# Design review: an antibody Fv against a Peptoniphilus biotin-requiring enzyme

Target sequence: MKSPLPGRIEEIRFKNGERVEEGSVVLILESMKMSIPLSAEKSGRIRYFVEDQEAVLRGEKLFIIEA

Starting Fv: VH: QVQLPESGPRLVKPSETLSLTCSVSGESITAGNYTYTWIRQHPGKGLEWIGNITADGAIAYSPSLKTRLTISIDTSKNQFYLRLNSATAADTAVYYCARYGDVFFFTGGDDSDLEVWGQGTTVTVSS VL: DIVMTQSPLSLPVTPGEPASISCRSSQSLLDYFGNNNLDWYLQKPGQSPQLLIYLASNRFSGVPDRFSGSGSGTYFTLKISRVEAEDVGVYYCMQDDDLPYTFGQGTKVEIK

Folding the sequences together gives this model.
């Protein structure tokens, strides 16, 4: 998942390697004072490339979901 | 009106550092959720993205320049900067700064300030 | 890196006639929200680039309605319904969907 907006990571909801289900909210992005939930597009094990409170750009890699 | 004039030396000697300043006028650099950008254009060529910075500290660099490149921001001076070490003749170009907003949050009205470009400054790297 | 390929690279036009420029990306430009992160710019002679179209199809403020953008995913088109003399210059597509951000090679539009 690449960030669709510039912003700041408000919340990381899982740990690296943890299993998540499709549709689960896995990260909250703050942009323009709005909290934007980002959901898993498939089930699998999540790996984050960003940390809590990190500033990000549009197109920055946020996480992947591996089988 | 928001304006982004570029400034800095127009002639740089090979191996020296190319340093440019973008001064943001008409609005605080911390206002909104804008991304601040350097772009260059070699003589007779197309546009090349150099890098981005936000007031919150997000930074990205073009991979081809990353090892020589620093982009920084000084919110108290309302400026952001380009520093390119070890300049060569291949760095001769017109350098632009720009500001990008995101229309996702724009709820109407005039969008003319969502994207603003400087007028460009020509930098020549030559002995 | 996403490679942006424009066609044609040179486009001589007669005023009053339509013009069309294509841009192809090496991967999809659709984001999480379903927006196509593809912009069109015009650089008139001696000027800075100016935004014409954002998110593939939206005209920027002050851009005449003879300019239109269309396309999705990996293939995009800029159309000028009736070319005017002030439309000459170099047109660029640009993507900001994935880092690093990349431009097409440019299309030079000129009066024949």

The target was a biotin-requiring enzyme from Peptoniphilus, possibly a single domain of it. The site combined a nonpolar patch around Pro4, Leu5, Pro6, Met32 and Met34, a stretch from Ala55 to Glu60 that included Arg58, and another positive charge at Lys2. The starting Fv met the patch with CDR-H3 and CDR-L1, Ala55 to Leu57 with CDR-H2, and the positive charges with CDR-L3.

All interfaces were computer-generated, and the effects on binding were predicted from them, not measured. Each variant was compared with its parent, the best design at that point. Binder residues are labelled heavy or light, and unlabelled residues belong to the target. Numbering runs sequentially along each chain.

## The light-chain loops and the CDR-H2 edge

With light Tyr32 to Val and light Asn37 to Asp, the Fv was predicted to bind more weakly. The tyrosine had rested against Met1, Pro4 and Leu38 and hydrogen-bonded to the Ser39 backbone, whereas valine reached only Met1 and Pro4. Light Asp37 gained a salt bridge to Arg58, but the loss of the long ring and its hydroxyl probably outweighed it. The starting design remained the parent.

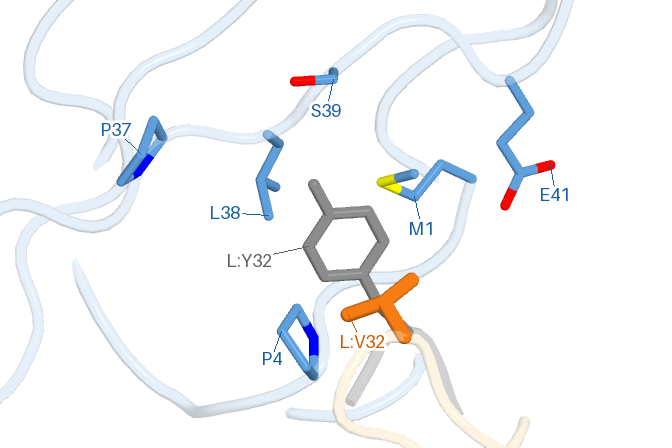
Light Tyr32 to Val, with the old side chain gray, the new one orange, and target residues including Met1, Pro4, Leu38 and Ser39 blue. Here and below, any dashes link polar atoms that lie close in one sampled model; a bond that most other predictions lack is treated as absent in the text.

Heavy Phe104 to Leu with light Asp98 to Glu was favored by the calculation, and both substitutions were carried forward. Glutamate, one methylene longer than aspartate, added a salt bridge to an existing contact with Lys2. Heavy Leu104 gave up the phenylalanine's contact with Leu5, while new hydrogen bonds joined light Tyr32 to the Pro37 backbone and light Leu99 to the Gly59 backbone. Better reach toward Lys2 was a plausible cause, though neither substitution was tested alone.

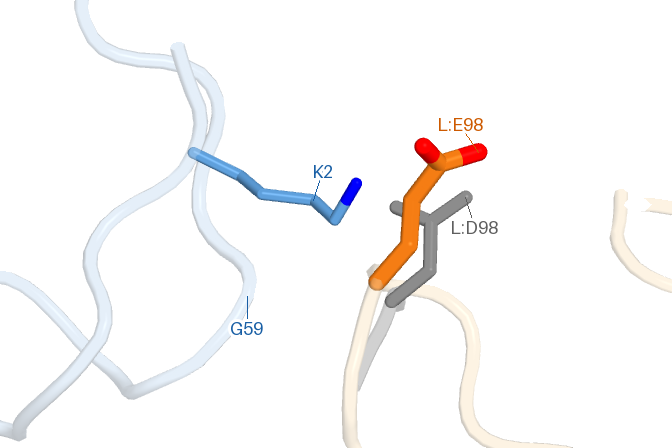
Light Asp98 to Glu beside target Lys2 and Gly59.

Heavy Ala60 to Trp and heavy Phe105 to Gly left predicted binding about the same, so the parent was kept. Tryptophan covered Ala55, Val56 and Leu57 and hydrogen-bonded to Glu60, but heavy Ala58 lost its hold on that same nonpolar stretch. Glycine removed the ring that had touched Met34. Gains and losses may have cancelled.

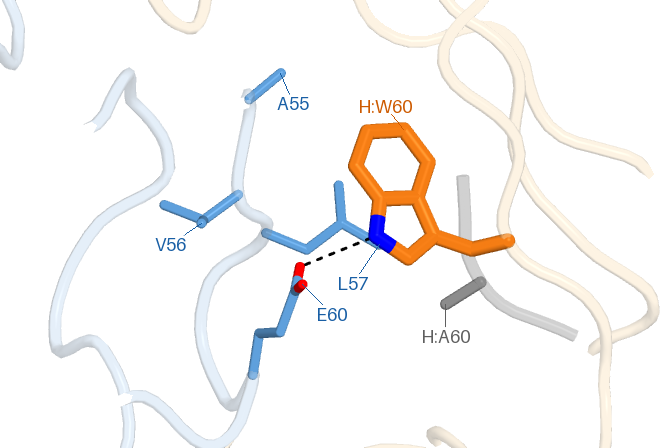
Heavy Ala60 to Trp with target Ala55, Val56, Leu57 and Glu60.

The variant carrying light Asp96 to Gln and light Leu99 to Tyr was strongly disfavored by the calculation. Neutral glutamine lost the salt bridge to Arg58 and only grazed that residue. Tyrosine kept the leucine's neighbours, Leu57, Gly59 and Glu60, but a hydrogen bond to the Arg58 backbone replaced the main-chain bond to Gly59. Depriving Arg58 of a close acidic partner was one likely cost.

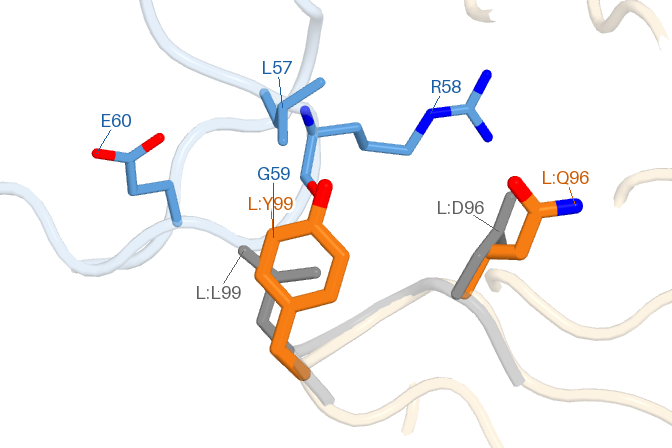
Light Leu99 to Tyr and light Asp96 to Gln along target Leu57 to Glu60.

Changing heavy Thr54 to Tyr and heavy Ala58 to Val gave much weaker predicted binding. In the parent, the threonine lay at the fringe of Leu57 and the alanine sat against Ala55, Val56 and Leu57. The variant could not be placed reliably on the target, so crowding by the larger side chains was only a guess.

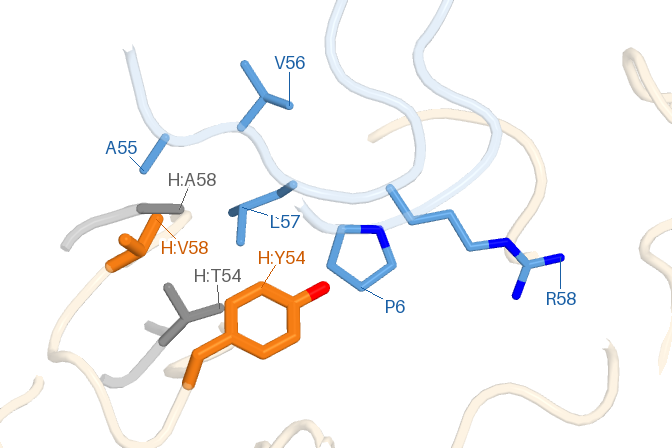
Heavy Ala58 to Val and heavy Thr54 to Tyr, with target Pro6 and Ala55 to Arg58.

## Around Arg58, Pro4 and Ala55

Light Asn37 to Asp, paired with light Asp96 to Leu, was predicted to bind more tightly, and this variant became the parent. The salt bridge to Arg58 moved from light position 96 to light position 37, where asparagine had made only glancing contact. Leucine still lay against the arginine. This arrangement may have suited both parts of an arginine side chain, offering a carboxylate to the charged tip and a nonpolar surface to the stem. It also suggested that light Val32 had been the liability when light Asp37 was tried earlier.

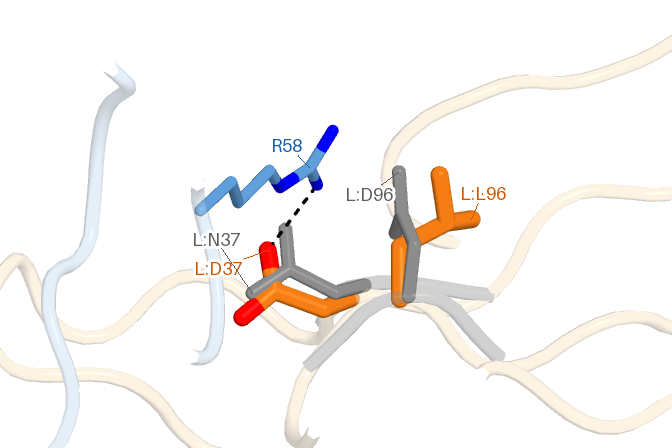
Light Asp96 to Leu and light Asn37 to Asp around target Arg58.

For light Phe33 to Arg with light Asp97 to Glu, the prediction was much weaker binding. Phenylalanine had covered Pro4, Leu5 and Ile36, while arginine found no lasting contact. Either acid at light position 97 formed a salt bridge to Lys2, so placing a charge at the nonpolar patch seemed the likelier problem.

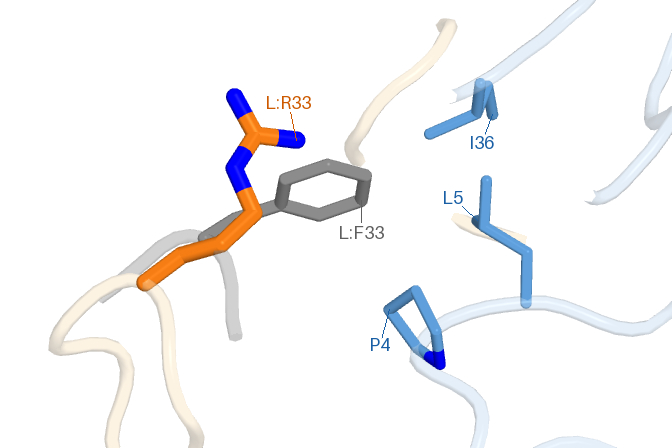
Light Phe33 to Arg near target Pro4, Leu5 and Ile36.

Heavy Ala58 to Ile and light Glu98 to His were heavily disfavored by the calculation. Histidine stayed beside Lys2 without the salt bridge. Isoleucine, despite its size, lost Val56. Heavy Asn52 also came away from Leu57, and heavy Asn33 lost its hydrogen bonds to Pro6 and Ser31. The branched side chain may have pushed the heavy-chain loops outward, compounding the lost charge pair.

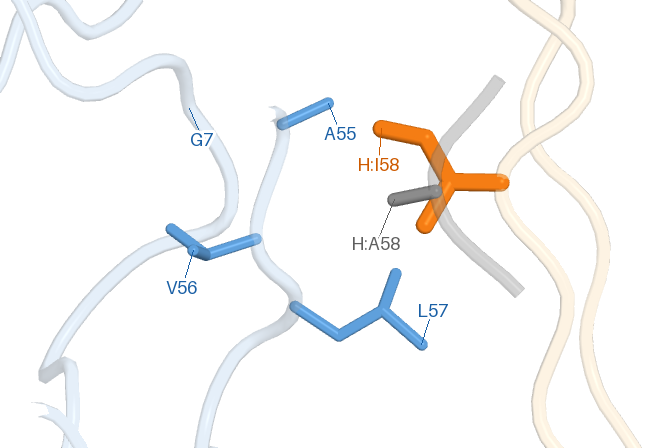
Heavy Ala58 to Ile with target Gly7, Ala55, Val56 and Leu57.

A variant with heavy Asp56 to Asn and heavy Ala58 to Asn was predicted to bind far more weakly. Heavy position 56 had little to lose, having only brushed Ala55. At heavy position 58, asparagine behaved like isoleucine: contact with Val56 disappeared, as did that between heavy Asn52 and Leu57. Similar losses with polar and nonpolar replacements pointed to size as the difficulty.

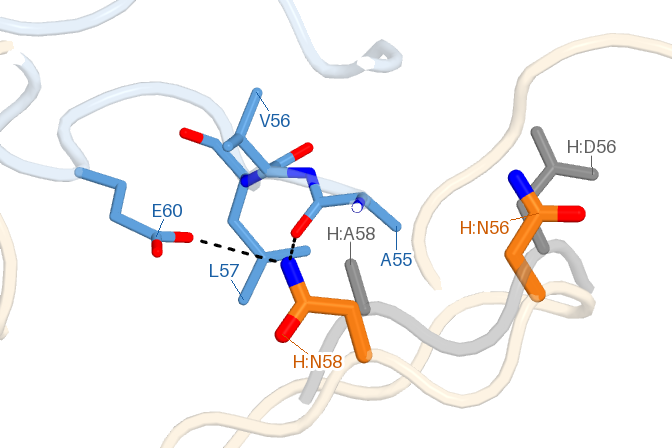
Heavy Ala58 to Asn and heavy Asp56 to Asn beside target Ala55 to Leu57 and Glu60.

Light Asp31 to Asn together with light Phe33 to Leu gave tighter predicted binding, and both were retained. Asparagine settled against Pro4, which aspartate had hardly reached, and leucine kept Pro4 and Leu5 while releasing Ile36. Heavy Val103 gained Met32 and heavy Phe105 gained Arg58, although heavy Asn33 lost its hydrogen bonds and light Leu99 left Leu57. A neutral amide and a smaller hydrophobic group may have let the Fv sit more comfortably on the nonpolar patch.

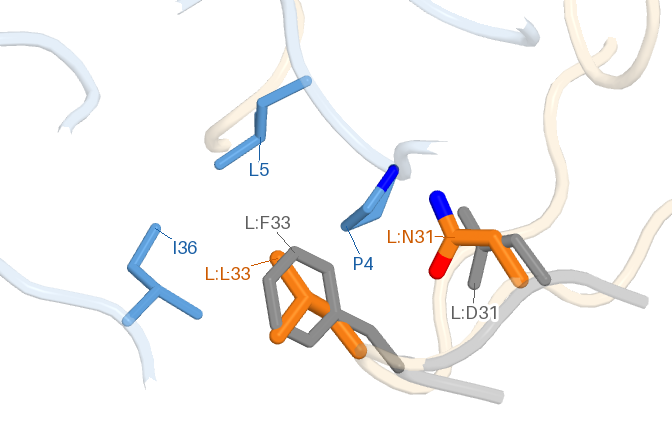
Light Phe33 to Leu and light Asp31 to Asn with target Pro4, Leu5 and Ile36.

Light Asn31 to Leu combined with light Leu55 to Tyr was strongly disfavored by the calculation. The tyrosine reached Arg58, but light Leu31 did not hold Pro4. Heavy Asn33 recovered its hydrogen bonds, while heavy Asp102 moved from Pro6 to Leu5, heavy Val103 left Met32 and heavy Phe105 left Arg58. The new ring may have competed with CDR-H3 for room beside the arginine.

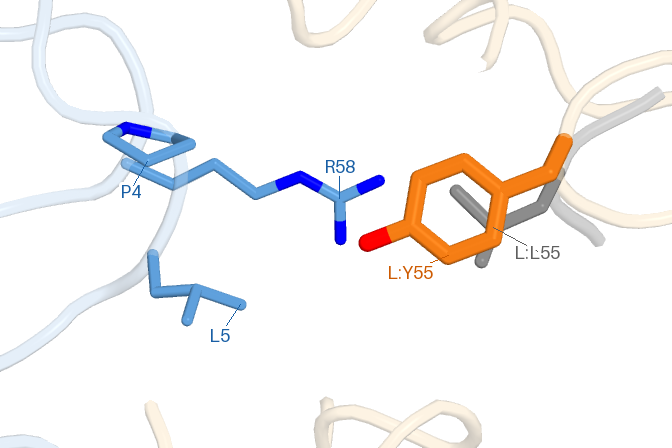
Light Leu55 to Tyr with target Pro4, Leu5 and Arg58.

## Lys2 and the stretch from Glu54 to Glu60

With light Asp97 to Asn and light Leu99 to His, predicted binding weakened sharply. The amide reduced a salt bridge with Lys2 to a hydrogen bond. Histidine, like tyrosine before it, bonded to the Arg58 backbone and lost the main-chain bond to Gly59, and CDR-H3 contacts shifted too. Either the missing charge or the altered backbone pairing could have been responsible.

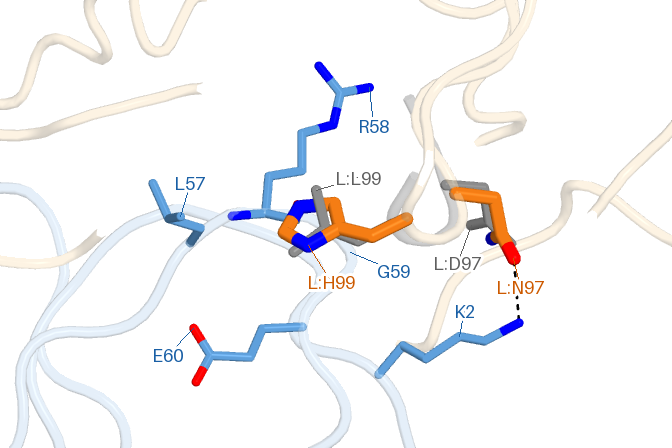
Light Leu99 to His and light Asp97 to Asn near target Lys2 and Leu57 to Glu60.

Heavy Ala58 to Tyr plus heavy Ala60 to Leu was predicted to bind much more weakly. Locally the interface grew: tyrosine hydrogen-bonded to Glu54 and Glu60, and leucine met Leu57. Light Leu99, however, lost both its contact and its main-chain bond with Gly59. Bulk in CDR-H2 may have won local contacts at the expense of the light chain's fit.

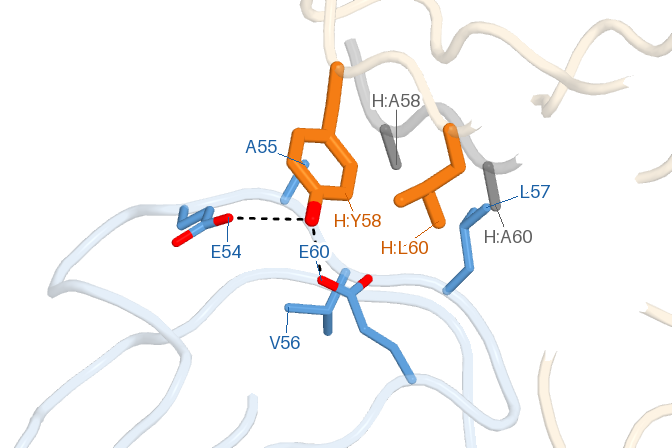
Heavy Ala58 to Tyr and heavy Ala60 to Leu with target Glu54 to Leu57 and Glu60.

The pairing of light Asp37 to Gly and light Tyr101 to Phe was greatly disfavored by the calculation. Glycine abolished the salt bridge to Arg58, and phenylalanine lacked the hydroxyl for bonding to that residue's backbone. Heavy Phe105 also left Arg58, and heavy Phe106 left Leu5. The result fitted a central role for the arginine without showing which substitution cost more.

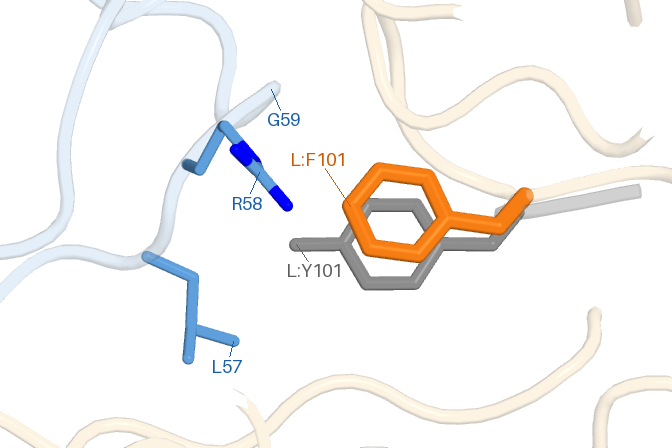
Light Tyr101 to Phe beside target Leu57, Arg58 and Gly59.

Light Leu96 to Asp with light Glu98 to Tyr led to far weaker predicted binding. The parent's leucine had lain against Arg58 and bonded to it through the main chain, and its glutamate had paired with Lys2. No dependable binding geometry emerged for the variant, so new contacts could not explain the result. Loss of the Lys2 pairing and repulsion between light Asp96 and light Asp37 were both possible.

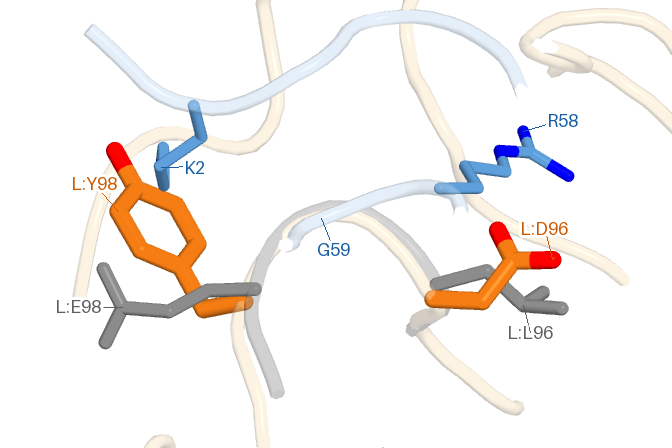
Light Glu98 to Tyr and light Leu96 to Asp, overlaid on the parent's pose, with target Lys2, Arg58 and Gly59.

## The whole interface

Best design overall: VH: QVQLPESGPRLVKPSETLSLTCSVSGESITAGNYTYTWIRQHPGKGLEWIGNITADGAIAYSPSLKTRLTISIDTSKNQFYLRLNSATAADTAVYYCARYGDVLFFTGGDDSDLEVWGQGTTVTVSS VL: DIVMTQSPLSLPVTPGEPASISCRSSQSLLNYLGNNDLDWYLQKPGQSPQLLIYLASNRFSGVPDRFSGSGSGTYFTLKISRVEAEDVGVYYCMQLDELPYTFGQGTKVEIK

This design carried heavy Phe104 to Leu and, in the light chain, Asp31 to Asn, Phe33 to Leu, Asn37 to Asp, Asp96 to Leu and Asp98 to Glu. It was predicted to bind much more tightly than the starting Fv, and its interface was modelled with confidence.

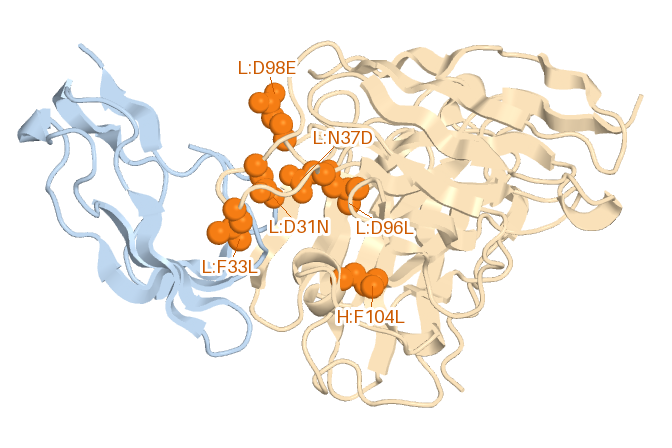
The final complex, with the target pale blue, the binder pale orange and side chains that differ from the start as orange spheres.

Because substitutions came in pairs, the preferences at single positions remained inferences. The predictions favored enclosing Arg58 with an acid at light 37, leucine at light 96 and tyrosine at light 101, and meeting Lys2 with light Asp97 and light Glu98. Around Pro4 and Leu5 they favored uncharged side chains: light Asn31, light Tyr32 and light Leu33, with heavy Phe105 and heavy Phe106 covering more of the nonpolar patch. Light Leu99 preserved the backbone pairing with Gly59, and a small alanine at heavy 58 suited Ala55 to Leu57.

The calculation disfavored variants that enlarged heavy 58, put a ring at light 55 or light 99, shortened light Tyr32, placed arginine at light 33, or removed an acidic partner of Lys2 or Arg58 without supplying another.